Scientist: The site on this sigma factor-like helix-turn-helix DNA-binding protein from Eubacteriales mixes glutamates and an arginine with leucines and tyrosines. How can a nanobody cover the greasy parts of those helices while keeping the charges satisfied?

The target is: MENKITYTEKHVFNTFKYLPSIREQVFYTSNFSLIDTLIDMEILLEKSKLTPYQYEIFLLYYIEGYTLQEIANMYGHYNHNTPRDTIKRIKKKISKVLDSWGDV

The starting nanobody, numbered sequentially along its chain, is: EVQLLESGGGEVQPGGSLRLSCAASGFTFSNYRMSWYRQAPGKQREWVSIIRLEGYTQYAESVKGRFTISRDNAKNTLYLQMSSLRAEDTAVYYCARARLFAAAPFLESGMDYWGQGTLVTVKP

Predicted complex (target, then binder):
Amino acid sequence: MENKITYTEKHVFNTFKYLPSIREQVFYTSNFSLIDTLIDMEILLEKSKLTPYQYEIFLLYYIEGYTLQEIANMYGHYNHNTPRDTIKRIKKKISKVLDSWGDV
Amino acid sequence: EVQLLESGGGEVQPGGSLRLSCAASGFTFSNYRMSWYRQAPGKQREWVSIIRLEGYTQYAESVKGRFTISRDNAKNTLYLQMSSLRAEDTAVYYCARARLFAAAPFLESGMDYWGQGTLVTVKP
């Protein structure tokens, strides 16, 4: 029987911290349901319809762990929105998809 | 299946230029950060450059100002334009795809697929 993870907004954003090491965690814990979590996060991001720029900022902020100031130094004159504004929009898009997962 | 195929290697004189290509297939190329690595004889493989989804590039200090990474998402192709080549640039050059959720996409452990490599020889 599959171990289904309930996806609240808080849980999802905490899970992003674990994505880089998820395969290592599977190895050490033998918890293969973490592969399902990885797949669910990929689907979530796909369904969130992030713009290419939003997806880039997502990877820099959540996955690679750059600060908002470091991201601003990389792209500050490239886009008129601040990295913080972009993160806010990313969160809204992801949360909107999560709301539809909870209703269905 | 994911495939990466490098081409464009060869022999060149010091100070010369060469352009490497990496043809990608089996995945959505535009969604992945892509890197070049190189391995000189008897040395460990080392990171050369990365290009991100929106074109932000980073380079190893040893190649900065001489090498230019680029991508053509319509052709699923990664490029490395090398100029002012030196003897120490002699190596097998590898195209690599970063894991979708790699925290350190400029480390070898952050790469999940590799090409077979293309040899660049800078003659004395």

Colleague: Burying nonpolar surface generally helps, while taking water from a charge is costly unless a partner replaces it. All structures and outcomes here are computed rather than measured, with each effect drawn from a comparison of modelled interfaces.

Scientist: What does Asn31→Val/Arg33→His/Leu100→Tyr/Phe101→Val do to the nanobody?

Colleague: Predicted binding is greatly reduced. In the starting design, binder Arg33 forms a salt bridge with target Glu64, and binder Phe101 sits against the target's Leu19, Leu38, Glu42, Leu45 and Ile63. Shorter side chains could lose both interactions, but the variant cannot be placed reliably, and no single edit can be blamed.

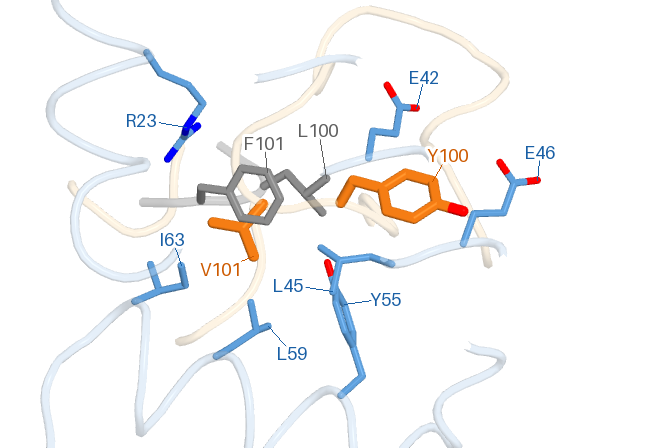
Binder Phe101→Val/Leu100→Tyr near target Glu42, Leu45 and Ile63, with old side chains gray, new ones orange and target residues blue. Dashes in these pictures mark polar contacts in a single prediction; the text counts only contacts that most of the models share.

Scientist: What about Tyr56→Leu, in CDR2?

Colleague: Predicted binding is essentially unchanged. Leucine lies against target Met74 and Tyr75 as the tyrosine does, and also meets target Glu56, so the ring seems dispensable. The edit is not kept.

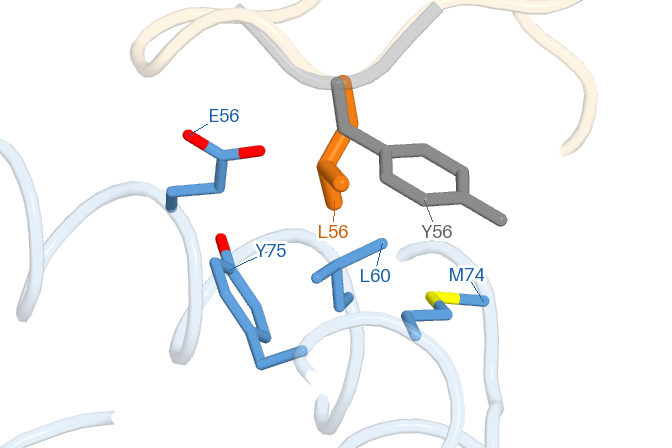
Binder Tyr56→Leu beside target Glu56, Met74 and Tyr75.

Scientist: And Phe101→Leu, in CDR3?

Colleague: That variant is predicted to bind more weakly. Leucine still touches target Leu19, Glu42 and Ile63, but no longer reaches Leu38 or Leu45. This largely hydrophobic patch probably needs the breadth of the ring as well as its greasiness.

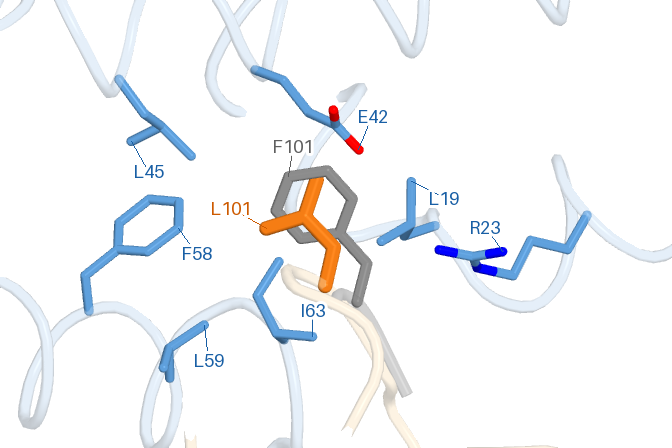
Binder Phe101→Leu among target Leu19, Glu42, Leu45 and Ile63.

Scientist: How does Arg52→Tyr fare?

Colleague: Predicted affinity falls sharply. Binder Arg52 rests on target Leu60 and pairs with the charge of target Glu64. Losing that salt bridge may be the cause in this background, although the variant yields no dependable arrangement to inspect.

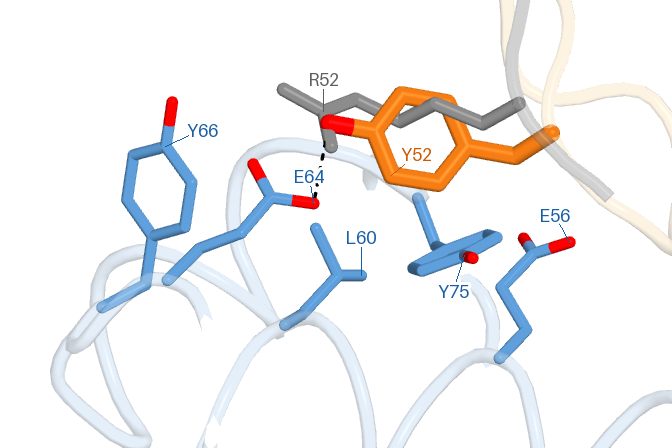
Binder Arg52→Tyr near target Glu56, Leu60 and Glu64.

Scientist: What happens with Glu54→Leu/Tyr56→Phe/Ala103→Phe/Pro105→Lys?

Colleague: The set is predicted to destabilize the complex severely, so the starting design remains the best design so far. There, binder Ala103 touches target Pro20 and binder Pro105 touches target Glu64. Added bulk or the loss of proline's stiffness might disturb CDR3, but CDR2 changes too, and the variant's placement is too uncertain to separate these possibilities.

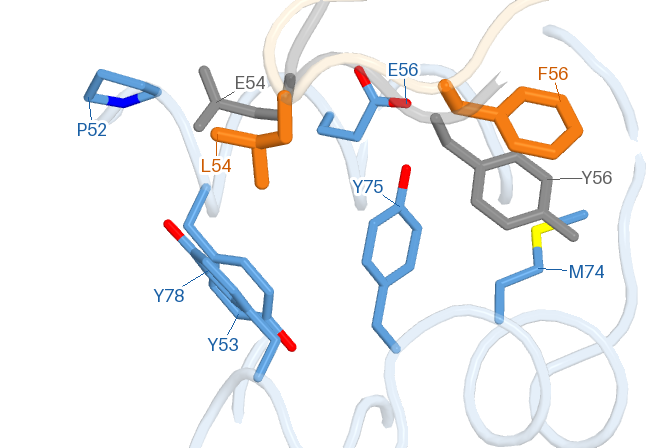
Binder Glu54→Leu/Tyr56→Phe near target Tyr53, Glu56, Met74 and Tyr75.

Scientist: And Glu54→Tyr?

Colleague: Predicted binding is improved, making this the best design so far. Tyrosine keeps the glutamate's contacts with target Pro52, Tyr53, Glu56 and Tyr75, including a backbone hydrogen bond to Glu56. Since the partners are the same, the likely benefit is chemical: a negative charge leaves the vicinity of a target carboxylate, and an aromatic ring arrives among other rings.

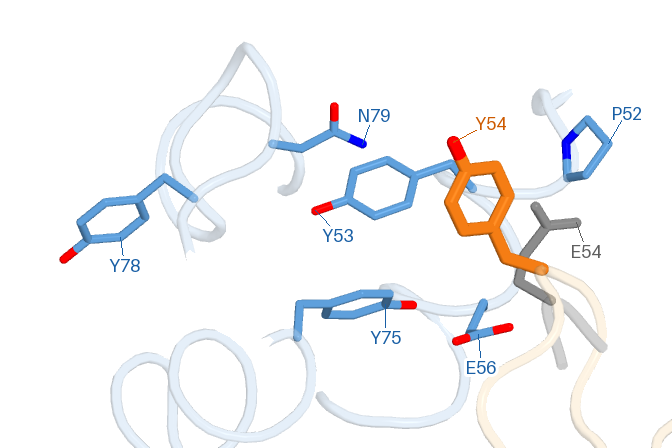
Binder Glu54→Tyr beside target Pro52, Tyr53, Glu56 and Tyr75.

Scientist: On that background, what does Arg52→Tyr/Tyr56→Leu/Arg99→Ala/Gly110→Ser do?

Colleague: Predicted affinity rises, and all four edits carry forward. Binder Tyr52 replaces the salt bridge to target Glu64 with a hydrogen bond and still covers target Leu60, which binder Leu56 now touches too. Binder Ala99 settles against target Arg23, where the arginine has no steady contact and could be repelled. Binder Ser110 only grazes that residue. Elsewhere, binder Tyr32 gains a hydrogen bond to target Glu42.

The position 52 edit, so damaging alone in the starting design, is accommodated here. Its effect apparently depends on the surrounding residues, and none of the four can take the credit individually.

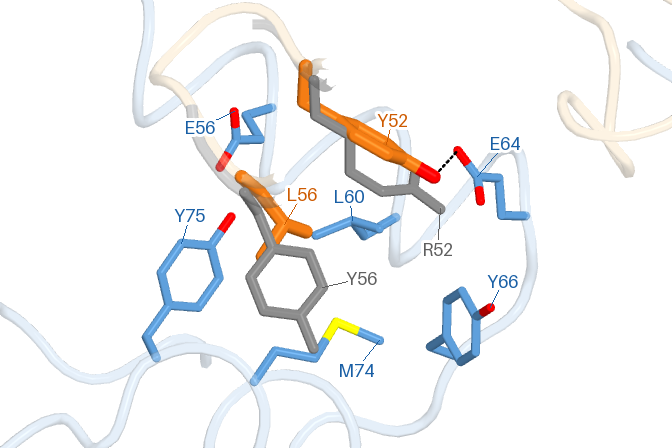
Binder Arg52→Tyr/Tyr56→Leu near target Leu60, Glu64 and Met74.

Scientist: What about Leu53→Pro?

Colleague: It is predicted to boost binding, and it joins the best design so far. Proline keeps the leucine's contacts with target Tyr55 and Leu59 and adds packing against target Pro52 and Glu56, though the backbone hydrogen bond from this position disappears. In CDR1, binder Thr28 and Asn31 gain hydrogen bonds to target Glu46, and Asn31 also bonds to target Tyr55. Proline's restricted backbone may hold CDR2 in a shape that seats the neighboring loop better.

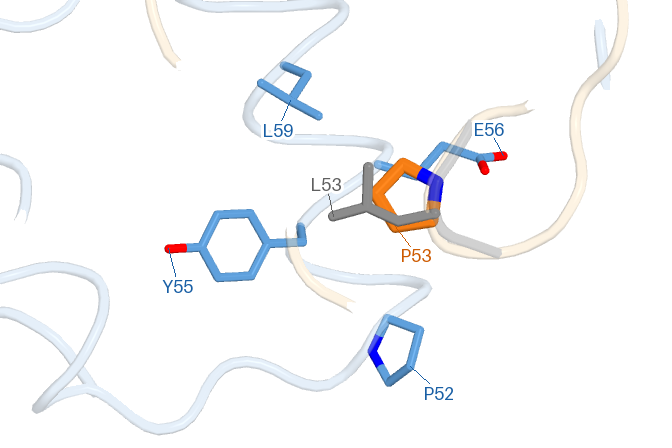
Binder Leu53→Pro beside target Pro52, Tyr55, Glu56 and Leu59.

Scientist: How does Ser109→Gln compare?

Colleague: Predicted affinity holds about level, and serine stays. Its backbone hydrogen bond to target Arg23 gives way to a glancing contact, which suggests that this bond contributes little.

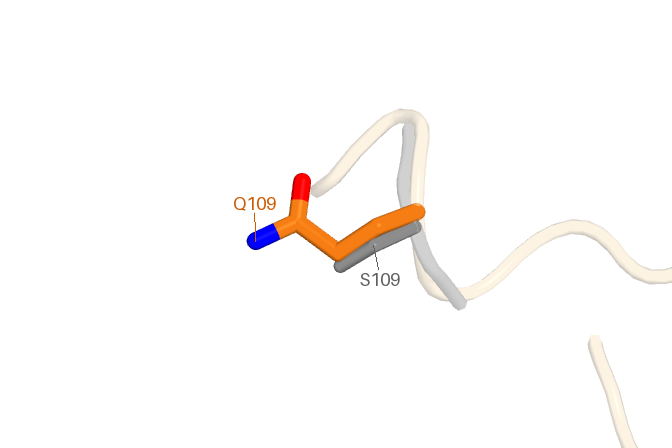
Binder Ser109→Gln, with no target residue close enough to draw.

Scientist: And Asn31→Thr/Pro53→Leu/Leu56→Tyr/Ala99→Gly?

Colleague: This variant is predicted to bind far more weakly. The hydrogen bonds from binder positions 28 and 31 vanish, and binder Gly99 scarcely reaches target Arg23. Leucine at binder position 53 recovers its backbone bond but gives up packing on target Pro52 and Glu56. The lost CDR1 bonds are a plausible cause, and either the threonine or the removal of proline could undo them.

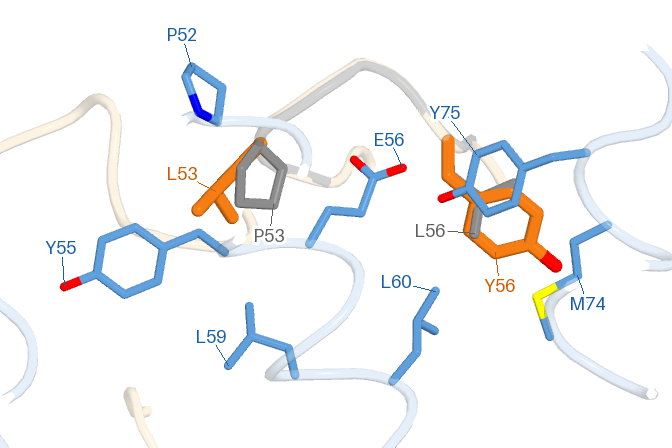
Binder Pro53→Leu/Leu56→Tyr near target Pro52, Tyr55, Glu56 and Tyr75.

Scientist: What does Ala102→Tyr do?

Colleague: It is predicted to diminish binding. Alanine just brushes target Arg23 and Ile63, whereas tyrosine lies against Arg23, and binder Ser109 loses its backbone bond to that arginine. The same bond is lost harmlessly with glutamine at 109, so the contacts don't fully explain the result.

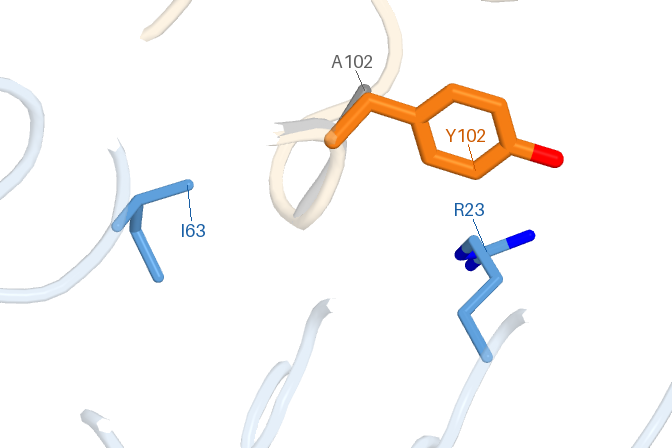
Binder Ala102→Tyr near target Arg23 and Ile63.

Scientist: And Tyr54→Asn?

Colleague: Predicted affinity falls steeply. Tyrosine leans on target Tyr53 and Glu56, but asparagine holds no steady contact, and the nanobody shifts on the target. A small polar amide presumably cannot supply the packing surface that helps locate CDR2.

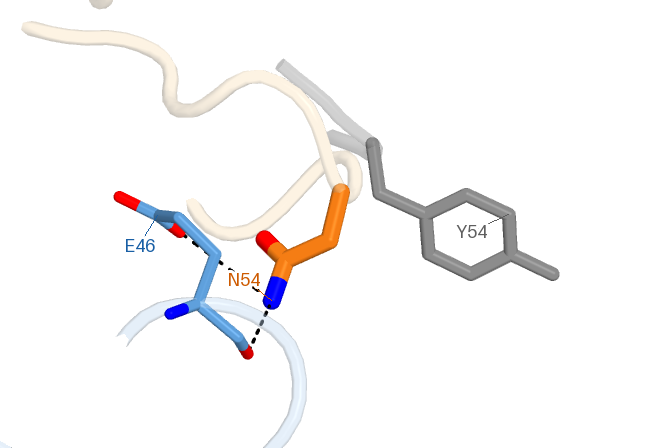
Binder Tyr54→Asn, shown with target Glu46.

Scientist: What about Tyr52→Val/Tyr54→Asn/Gly55→His/Ala102→Tyr?

Colleague: Predicted binding is greatly reduced, and no trustworthy model of the complex emerges. The edits at 54 and 102 are each unfavorable alone. In addition, valine cannot make tyrosine's hydrogen bond to target Glu64, and histidine might disturb the backbone bond from binder Gly55 to target Glu56, though neither effect is isolated.

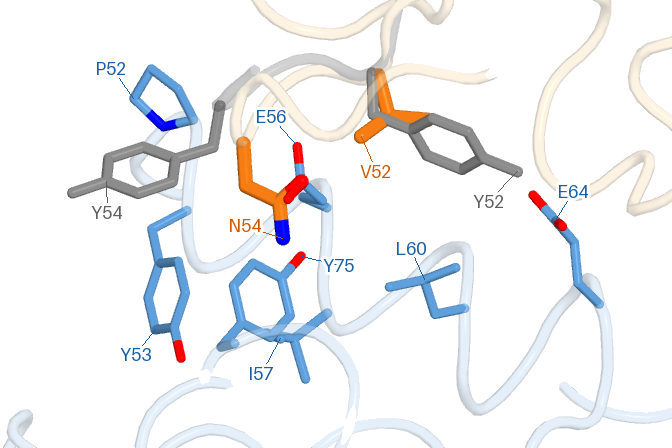
Binder Tyr54→Asn/Tyr52→Val with target Tyr53, Glu56, Leu60 and Glu64.

Scientist: How does Leu56→Ile fare?

Colleague: It is predicted to bind about as tightly, so leucine is retained. Isoleucine keeps the backbone bond to target Glu56 and trades packing on target Leu60 for Glu56, Met74 and Tyr75. This position seems able to use either part of the surface.

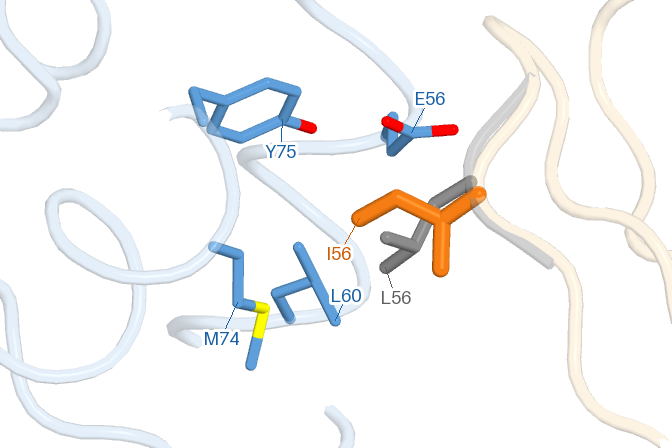
Binder Leu56→Ile beside target Glu56, Leu60, Met74 and Tyr75.

Scientist: And Pro53→Ile/Tyr54→Met/Ala103→Pro/Ser110→Gly?

Colleague: Together they are predicted to destabilize the complex. Binder Met54 spreads onto target Pro52, Tyr75 and Tyr78, while the edited CDR3 positions keep their contacts. However, binder Ile53 misses target Leu59, and CDR1 loses its hydrogen bonds to target Glu46 and Tyr55. That fits the idea that proline supports those bonds, without proving it.

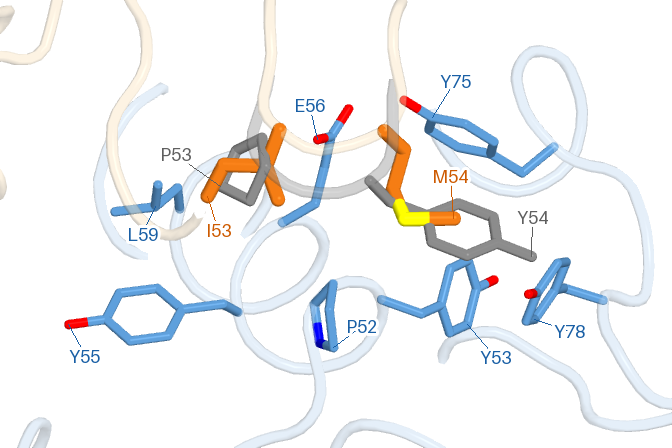
Binder Tyr54→Met/Pro53→Ile near target Pro52, Tyr53, Tyr55 and Glu56.

Scientist: What happens with Ser109→Val?

Colleague: Predicted binding is effectively unchanged, and the edit is left out. Like glutamine, valine loses the backbone bond and only skims target Arg23, as one might expect of a peripheral position.

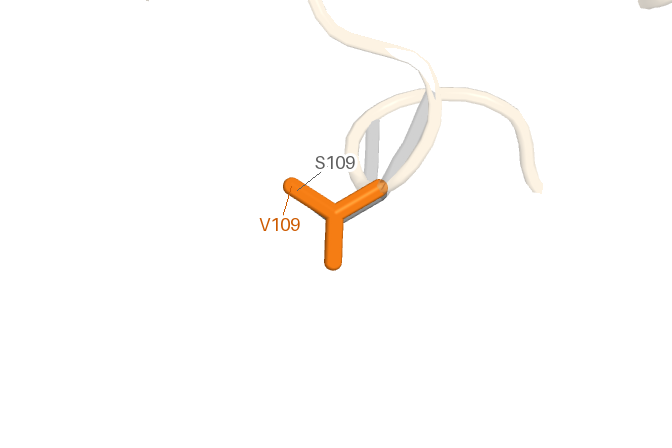
Binder Ser109→Val, with no target residue near enough to show.

Scientist: And Arg33→Met?

Colleague: That edit is predicted to diminish binding greatly. Methionine preserves the arginine's packing against target Leu59 but cannot form its salt bridge with target Glu64. This points to the charged tip as the important part of the side chain.

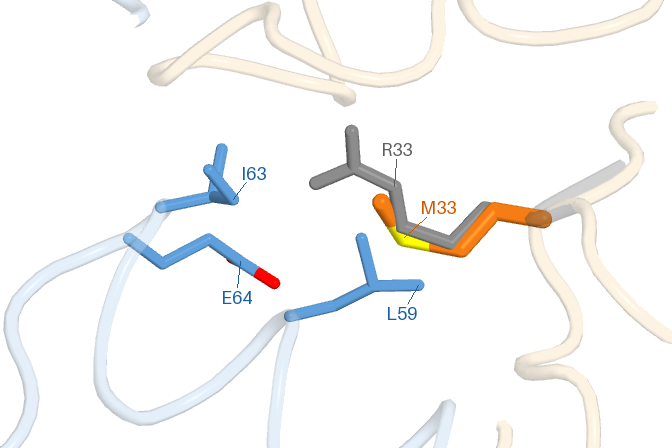
Binder Arg33→Met near target Leu59, Ile63 and Glu64.

Scientist: Which design comes out best overall?

Colleague: The one carrying Arg52→Tyr/Leu53→Pro/Glu54→Tyr/Tyr56→Leu/Arg99→Ala/Gly110→Ser. It is predicted to bind far more tightly than the start, and its interface is modelled with confidence.

Its sequence is: EVQLLESGGGEVQPGGSLRLSCAASGFTFSNYRMSWYRQAPGKQREWVSIIYPYGLTQYAESVKGRFTISRDNAKNTLYLQMSSLRAEDTAVYYCARAALFAAAPFLESSMDYWGQGTLVTVKP

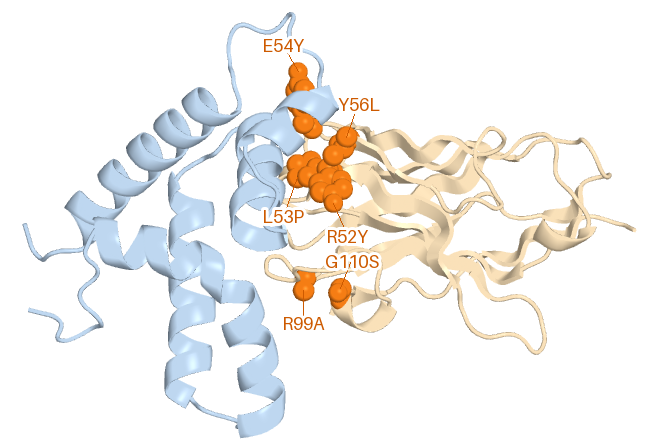
The whole final complex, with the target pale blue, the binder pale orange and side chains that differ from the start as orange spheres.

Scientist: So what does this target want from a binder?

Colleague: The predictions favor arginine at binder position 33 to pair with target Glu64, and phenylalanine at 101 to span the patch around target Leu19, Leu38, Leu45 and Ile63. In CDR2 they favor a large, neutral tyrosine at 54 beside target Tyr53 and Glu56, and proline at 53, which comes with CDR1 hydrogen bonds to target Glu46 and Tyr55. Binder Tyr52, facing target Glu64, and Ala99, facing target Arg23, are supported only as part of a combination. Binder position 56 accepts several hydrophobic side chains, and 109 tolerates polar or nonpolar ones.

On the binder, the predictions argue against removing the charge at 33, shrinking 101, placing an acidic or small polar residue at 54, or putting a bulky ring at 102.